# Binder changes against FlgN from Methylobacterium

The only phenylalanine in this site lies in a greasy stretch of helix, with leucines close by and arginines around the edge. A binder therefore has to offer oil and charge side by side. The target is FlgN, a flagellar protein whose family is known for chaperoning hook-associated proteins before export. The binder is a 77-residue minibinder that meets it with two helices. The complexes and the effects on binding described here were all computed with a structure prediction model, and none was measured.

Target sequence: MLLSSLNRLEATIDAETTALTVHDLRDQDEFNRRKSQSLVEFARLGRAVDAANLSAAEIDGLERVRAKLRRNHELLGIHLRAMQEVSDIVATMIRSAESDGTYSAALRYQE

Starting design: QKKDDDEDDDEEDDDDDDDDINEDDLKEALKDINNIKKKINDDDISEKEKKYLMPLFKLVKLLLENMKSFIDNKKKQ

Folding the sequences together gives this model.
Amino acid sequence: MLLSSLNRLEATIDAETTALTVHDLRDQDEFNRRKSQSLVEFARLGRAVDAANLSAAEIDGLERVRAKLRRNHELLGIHLRAMQEVSDIVATMIRSAESDGTYSAALRYQE
Amino acid sequence: QKKDDDEDDDEEDDDDDDDDINEDDLKEALKDINNIKKKINDDDISEKEKKYLMPLFKLVKLLLENMKSFIDNKKKQ
């Protein structure tokens, strides 16, 4: 049923947006798994003739969840791009420290 | 508690490295989404049918783009 599928996707989006707000990307694979399930559900509803008879509540729900997903999409893109940039910076720092060699020698003498 | 989440055990049984169990379902879903797109662009579609299919398609298209951005970022590791 479309409303049930919308509620599940909305809960997934809300949970993901909350996690992204605190920079927690640990559960992104699970969130995308849930999104895949929702995608399949909506695709199946779209091939049924009954999709042409959506109620006003169902149409409003589609638009509401789409608006939430749009905001989630922007936030996700910002976090993924920021994470990629940080990863590149850290890799550069490690490579520079290894080329210098001094960092590794200092670590050995601490033992 | 982790053991209370054993009610989610059906998801784990679903998940025999089979996060790709949805792979066949996902392929069928992409085919269905393409068919919705074709229906919306068909000159014979009624305005009533388009009014109902368009919001559904817009959500599904955005969801697909959202999932794709995560997958594309994962490839850059």

In the starting model, the binder's second helix covered the target's Phe42 with Leu56, Leu59 and Val60, while Leu62 and Leu63 reached the target's Leu69. Further along that helix, Asn66 hydrogen-bonded to the target's Lys35, Asn72 and His73. The first helix supplied acids: Asp25 paired with the target's Arg44, and Glu28 and Asp32 with its Arg47. Each variant below is compared with the baseline, meaning the best design so far.

## K74Y

Changing Lys74 to tyrosine near the end of the second helix had a neutral predicted effect. The lysine had formed a salt bridge with the target's Asp29. The tyrosine lay against the target's Leu80 and Met83 instead. An aromatic contact probably made up for the lost charge pair. The baseline kept its lysine.

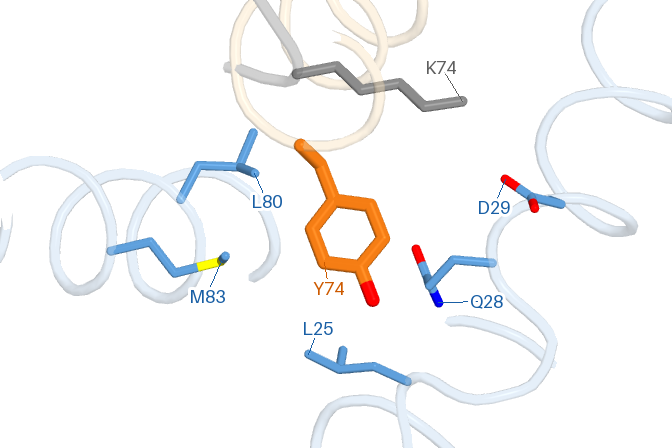
Close-up of K74Y, with the old side chain in gray, the new one in orange and the target's Asp29, Leu80 and Met83 among the residues in blue. These views use one predicted model apiece and draw its polar contacts as dashes; the text counts only contacts that most of the models share.

## D32R and L53D

This variant paired D32R on the first helix with L53D on the second, and its predicted effect was negative. Asp32 had touched the target's Ala43 and formed a salt bridge with its Arg47; Arg32 held no steady contact. Leu53 had only grazed the target's Gly46, and Asp53 lost even that. Arginine facing arginine should repel, which may explain part of the drop, but the two changes were not separated here. Neither was kept.

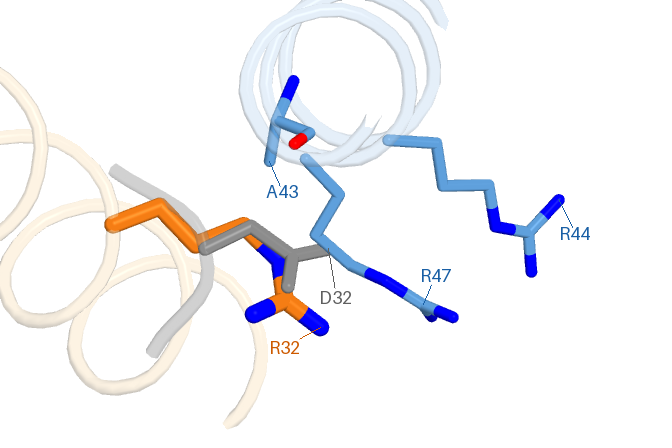
Close-up of D32R near the target's Ala43, Arg44 and Arg47.

## L56A

Trimming Leu56 to alanine in the middle of the second helix had a strongly negative predicted effect. The leucine had rested on the target's Phe42 and Leu62. With alanine, the model no longer placed the binder with any confidence, so there are no new contacts to compare. The likely reason is lost greasy surface, since alanine is much smaller. Leu56 stayed in the baseline.

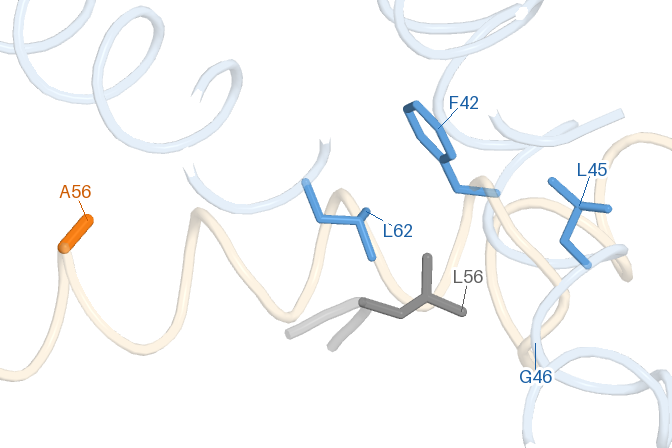
Close-up of L56A, laid onto the earlier design's pose, with the target's Phe42 and Leu62 among the residues drawn.

## L26V

For L26V, at the start of the first helix, the predicted effect was neutral. Leu26 had made only marginal contact with the target's Leu39 and Val40, and Val26 made none that lasted. With so little contact to begin with, a slightly smaller greasy side chain probably had little to lose. The baseline was unchanged.

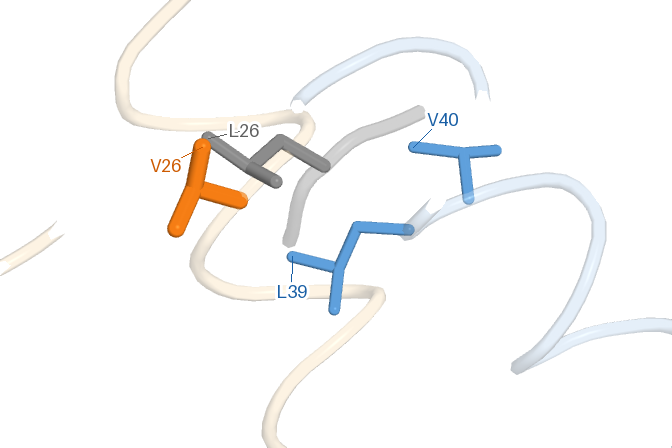
Close-up of L26V beside the target's Leu39 and Val40.

## N22I and M67V

Two changes came together here: N22I, just ahead of the first helix's main contacts, and M67V, late in the second helix. The predicted effect was positive, and both entered the baseline. Asn22 had no steady contact, while Ile22 just reached the target's Ser36. Met67 had touched the target's Lys35, Ser36 and Leu39; Val67 kept the first two. Elsewhere, the binder's Lys39 gained a hydrogen bond to the backbone of the target's Gly46 and Leu56 reached its Leu45, while the pairing of Asp25 with the target's Arg44 disappeared. The gain cannot be assigned to either change alone.

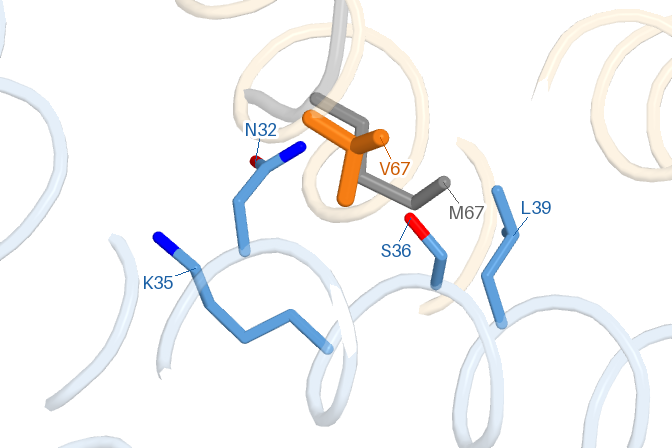
Close-up of M67V near the target's Lys35, Ser36 and Leu39.

## D32V

Asp32 was changed again, this time alone and to valine, and the predicted effect was negative. The aspartate had touched the target's Ala43 and paired with its Arg47. Valine kept the alanine contact but, being uncharged, could not form the salt bridge. That loss is the simplest explanation, although Lys39 also lost its hydrogen bond to Gly46 of the target. Asp32 remained.

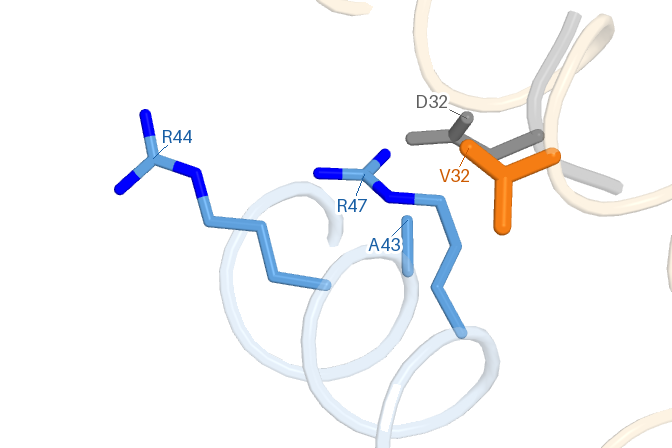
Close-up of D32V near the target's Ala43, Arg44 and Arg47.

## K76P

Putting proline in place of Lys76, close to the end of the second helix, had a negative predicted effect. The lysine had lain against the target's Gln84, and the proline held no steady contact. Nearby, Asn73 lost its hydrogen bond to the backbone of the target's Leu80. Proline fits poorly within helices, so it may have disturbed this end of the binder. The lysine was retained.

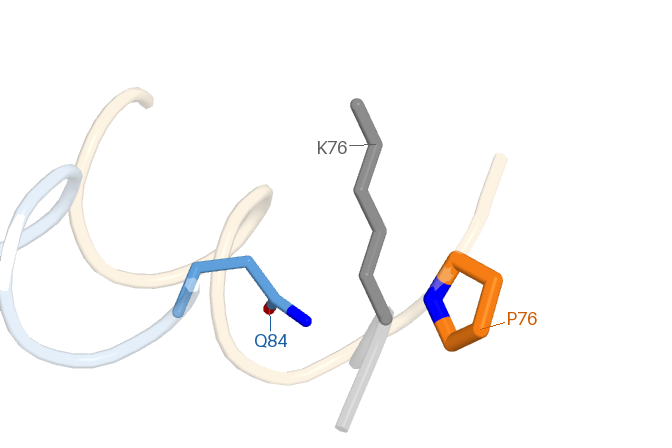
Close-up of K76P beside the target's Gln84.

## L59K

Changing Leu59 to lysine, in the middle of the second helix, had a strongly negative predicted effect. The leucine had nestled against the target's Leu9, Val65 and Arg66. The lysine variant gave no trustworthy placement of the binder. A positive charge among greasy residues, and close to an arginine, is a probable cause. The baseline kept Leu59.

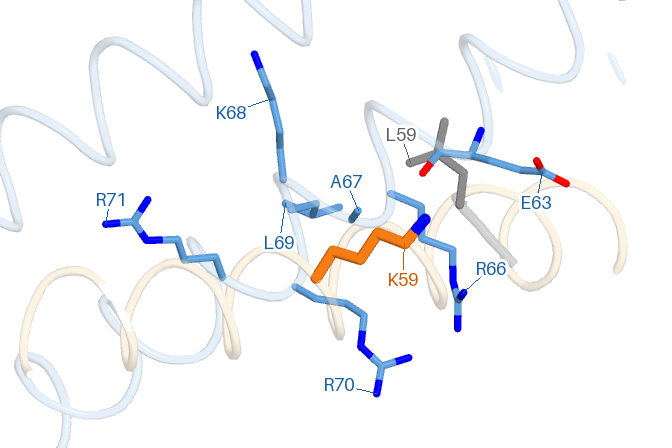
Close-up of L59K, laid onto the earlier design's pose, with the target's Arg66 and Leu69 among the residues drawn.

## K76H

Position 76 came up again with histidine, and the predicted effect was neutral. Histidine touched the target's Gln84 just as lysine had. Both side chains are polar, which probably suits a glutamine neighbor equally well. Lys76 stayed.

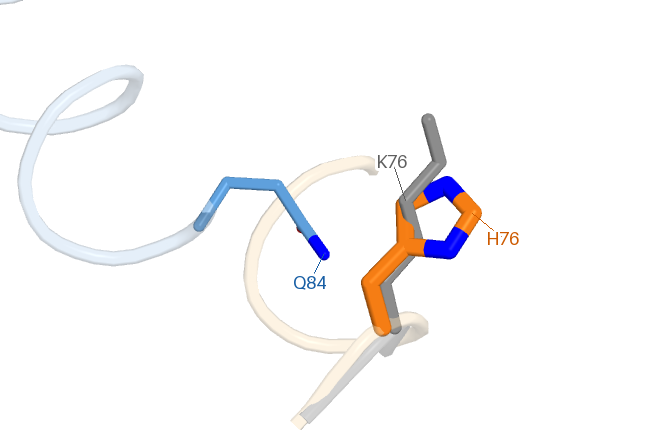
Close-up of K76H beside the target's Gln84.

## Y52F

Removing the hydroxyl from Tyr52, at the start of the second helix's contact surface, had a positive predicted effect, so Phe52 joined the baseline. Both rings rested on the target's Leu54. The recorded contact did not change, so it does not explain the gain. One possibility is that the plain ring suits this greasy neighbor better than one carrying a polar group.

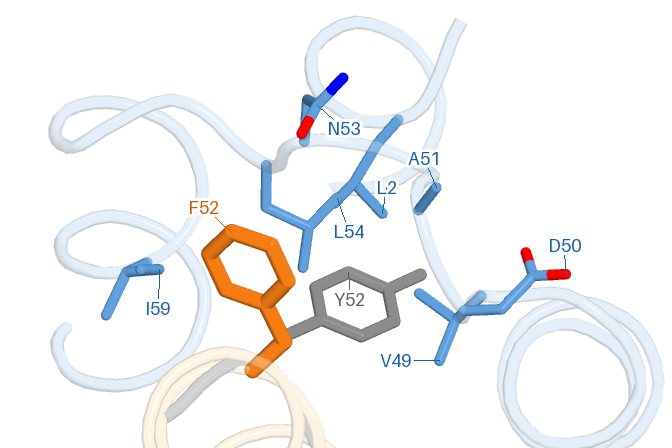
Close-up of Y52F, with the target's Ala51, Leu54 and Ile59 among the residues drawn.

## L63R and K76R

Here L63R, in the core of the second helix, was combined with K76R near its end, and the predicted effect was strongly negative. Leu63 had touched the target's Leu9, Lys35, Ser38, Leu39 and Leu69, whereas Lys76 had only brushed Gln84. The model found no reliable arrangement for the pair. A charged arginine in a mostly greasy pocket is the more likely culprit, but the pairing leaves that unproven. Neither change was carried forward.

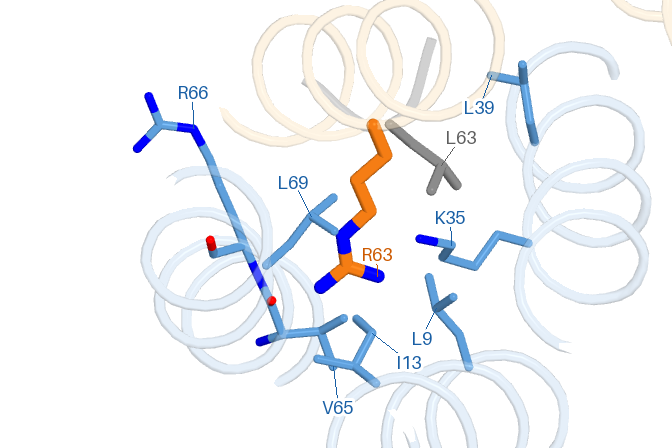
Close-up of L63R, laid onto the earlier design's pose, with the target's Leu9, Lys35, Leu39 and Leu69 among the residues drawn.

## D25S and L63F

D25S on the first helix was tried along with L63F on the second, and the predicted effect was strongly negative. Asp25 had been touching the target's Val40, and Leu63 had kept its broad set of contacts around the target's Leu39 and Leu69. Again the binder could not be placed confidently. Phenylalanine is greasy but bulkier than leucine, so a poor fit is possible; the variant cannot show which change did the harm. The baseline stood.

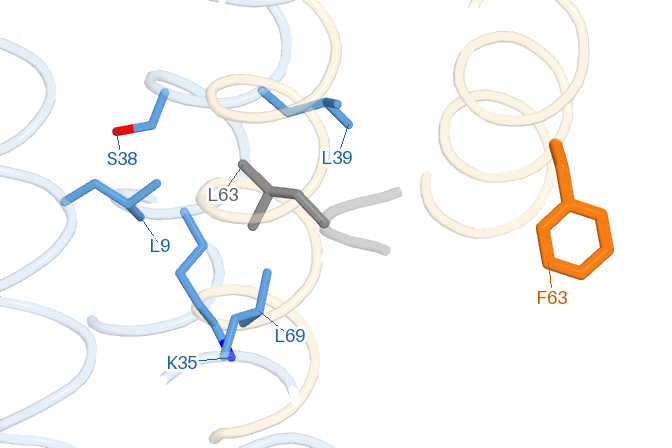
Close-up of L63F, laid onto the earlier design's pose, with the target's Leu9, Lys35, Ser38, Leu39 and Leu69.

## K39Y

Lys39, at the far end of the first helix, became tyrosine, with a negative predicted effect. The lysine's side chain had hydrogen-bonded to the backbone of the target's Gly46. The tyrosine made only a glancing contact with that glycine. Losing the hydrogen bond probably accounts for the drop. Lys39 was kept.

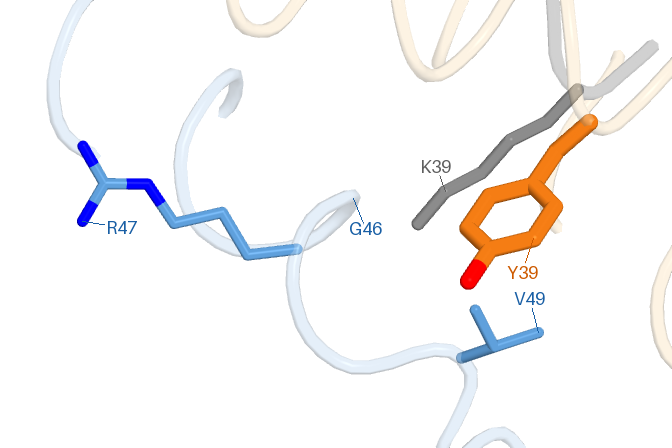
Close-up of K39Y near the target's Gly46, Arg47 and Val49.

## V60L

Lengthening Val60 to leucine, on the second helix, had a negative predicted effect. Valine had touched the target's Phe42; leucine touched Phe42 and also Ala43. The extra contact did not help. Leu56 drew away from the target's Leu45, and Glu28 lost its salt bridge with Arg44, so the larger side chain may have crowded its surroundings. The baseline retained valine.

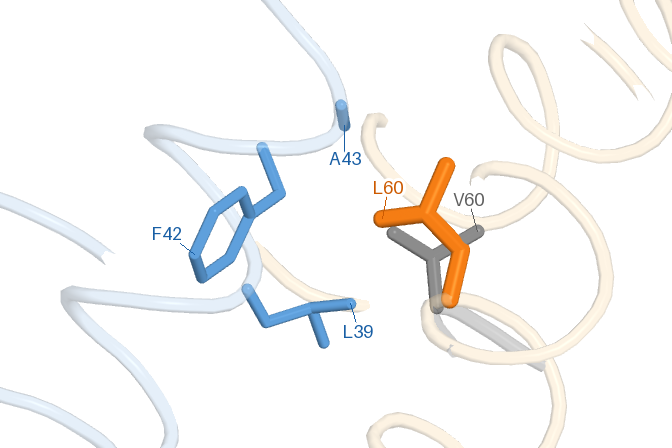
Close-up of V60L near the target's Leu39, Phe42 and Ala43.

## E28D

Shortening Glu28 to aspartate on the first helix had a neutral predicted effect. Glutamate had formed salt bridges with the target's Arg44 and Arg47, while aspartate, with its shorter reach, held no steady contact. Phe52 gained a contact with the target's Leu45, which may have compensated. Glu28 stayed.

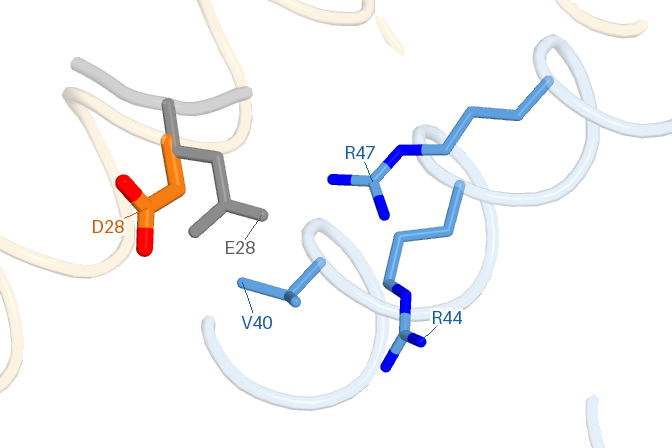
Close-up of E28D near the target's Val40, Arg44 and Arg47.

## D25Y

Asp25, early in the first helix, was changed alone to tyrosine. The predicted effect was positive, and Tyr25 entered the baseline. The aspartate had touched only the target's Val40. Tyrosine kept that contact and added Ser36 and Gln37. A large ring that can also tolerate polar neighbors plausibly suits this mixed patch better than a small acid.

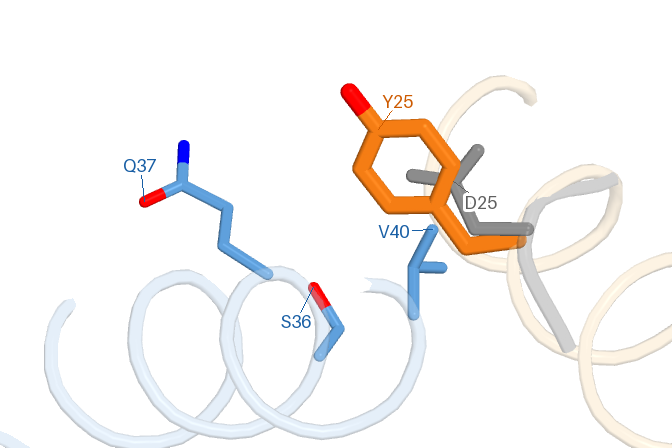
Close-up of D25Y near the target's Ser36, Gln37 and Val40.

## I22V

The isoleucine introduced earlier at position 22 was trimmed to valine, and the predicted effect was neutral. By now Ile22 lay against the target's Arg33 and Ser36, and Val22 touched the same two residues. The side chains are both greasy and close in size, which fits the result. The baseline kept isoleucine.

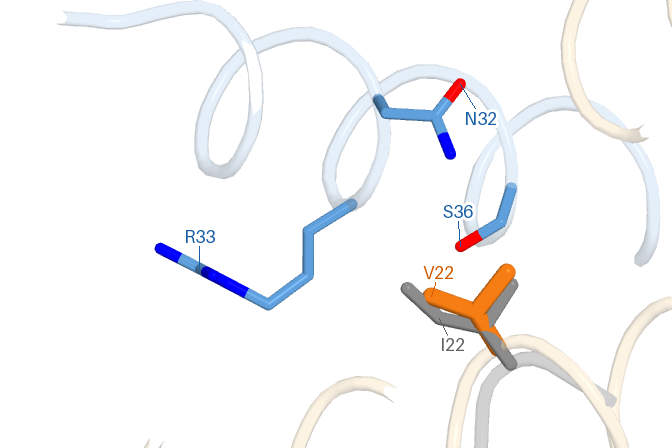
Close-up of I22V near the target's Asn32, Arg33 and Ser36.

## L62Y

Changing Leu62 to tyrosine, in the core of the second helix, had a strongly negative predicted effect. The leucine had touched the target's Leu69, Arg70 and His73. Tyrosine formed a hydrogen bond to Arg70 and leaned on Arg66, but lost Leu69 and His73. The new polar contact apparently did not repay the lost leucine packing. Leu62 remained.

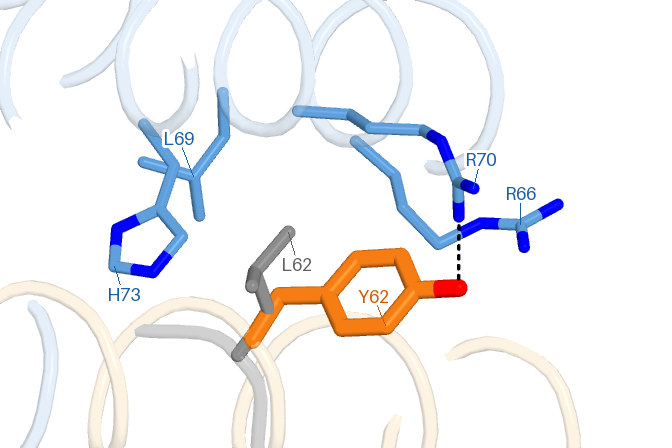
Close-up of L62Y near the target's Arg66, Leu69, Arg70 and His73.

## The final design

The best design carried N22I, D25Y, Y52F and M67V. Its predicted improvement over the starting design was large, and its modelled interface was confident.

Final design: QKKDDDEDDDEEDDDDDDDDIIEDYLKEALKDINNIKKKINDDDISEKEKKFLMPLFKLVKLLLENVKSFIDNKKKQ

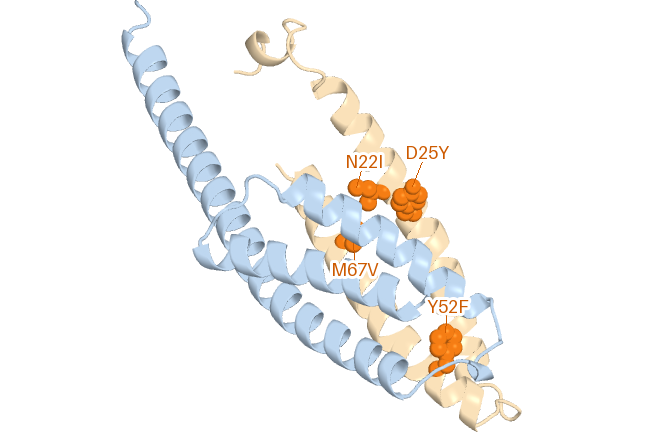
The whole final complex, with the target in pale blue, the binder in pale orange and the side chains that differ from the start shown as orange spheres.

## What this target wants from a binder

The predictions favor a greasy second helix laid over the target's Phe42, Leu62 and Leu69. Leucine looks important at positions 56, 59 and 62, where single changes to alanine, lysine and tyrosine respectively were costly. Leucine is probably also best at 63, though both changes there came with a partner. Valine is preferred over leucine at 60, so more bulk is not always better, and phenylalanine is preferred over tyrosine at 52.

On the first helix, the predictions favor an acid at 32, facing the target's Arg47, and a lysine at 39 that reaches the backbone of Gly46. Tyrosine is preferred over aspartate at 25, beside Ser36, Gln37 and Val40. Isoleucine and valine were equivalent at 22, but the original gain there was shared with M67V.

Other positions appear forgiving: leucine or valine at 26, glutamate or aspartate at 28, lysine or tyrosine at 74, and lysine or histidine at 76. The Asn66, Phe70 and Asn73 contacts look useful but were never tested by substitution. The main things to avoid are charge or lost bulk in the leucine core, loss of the acid at 32, and proline at 76.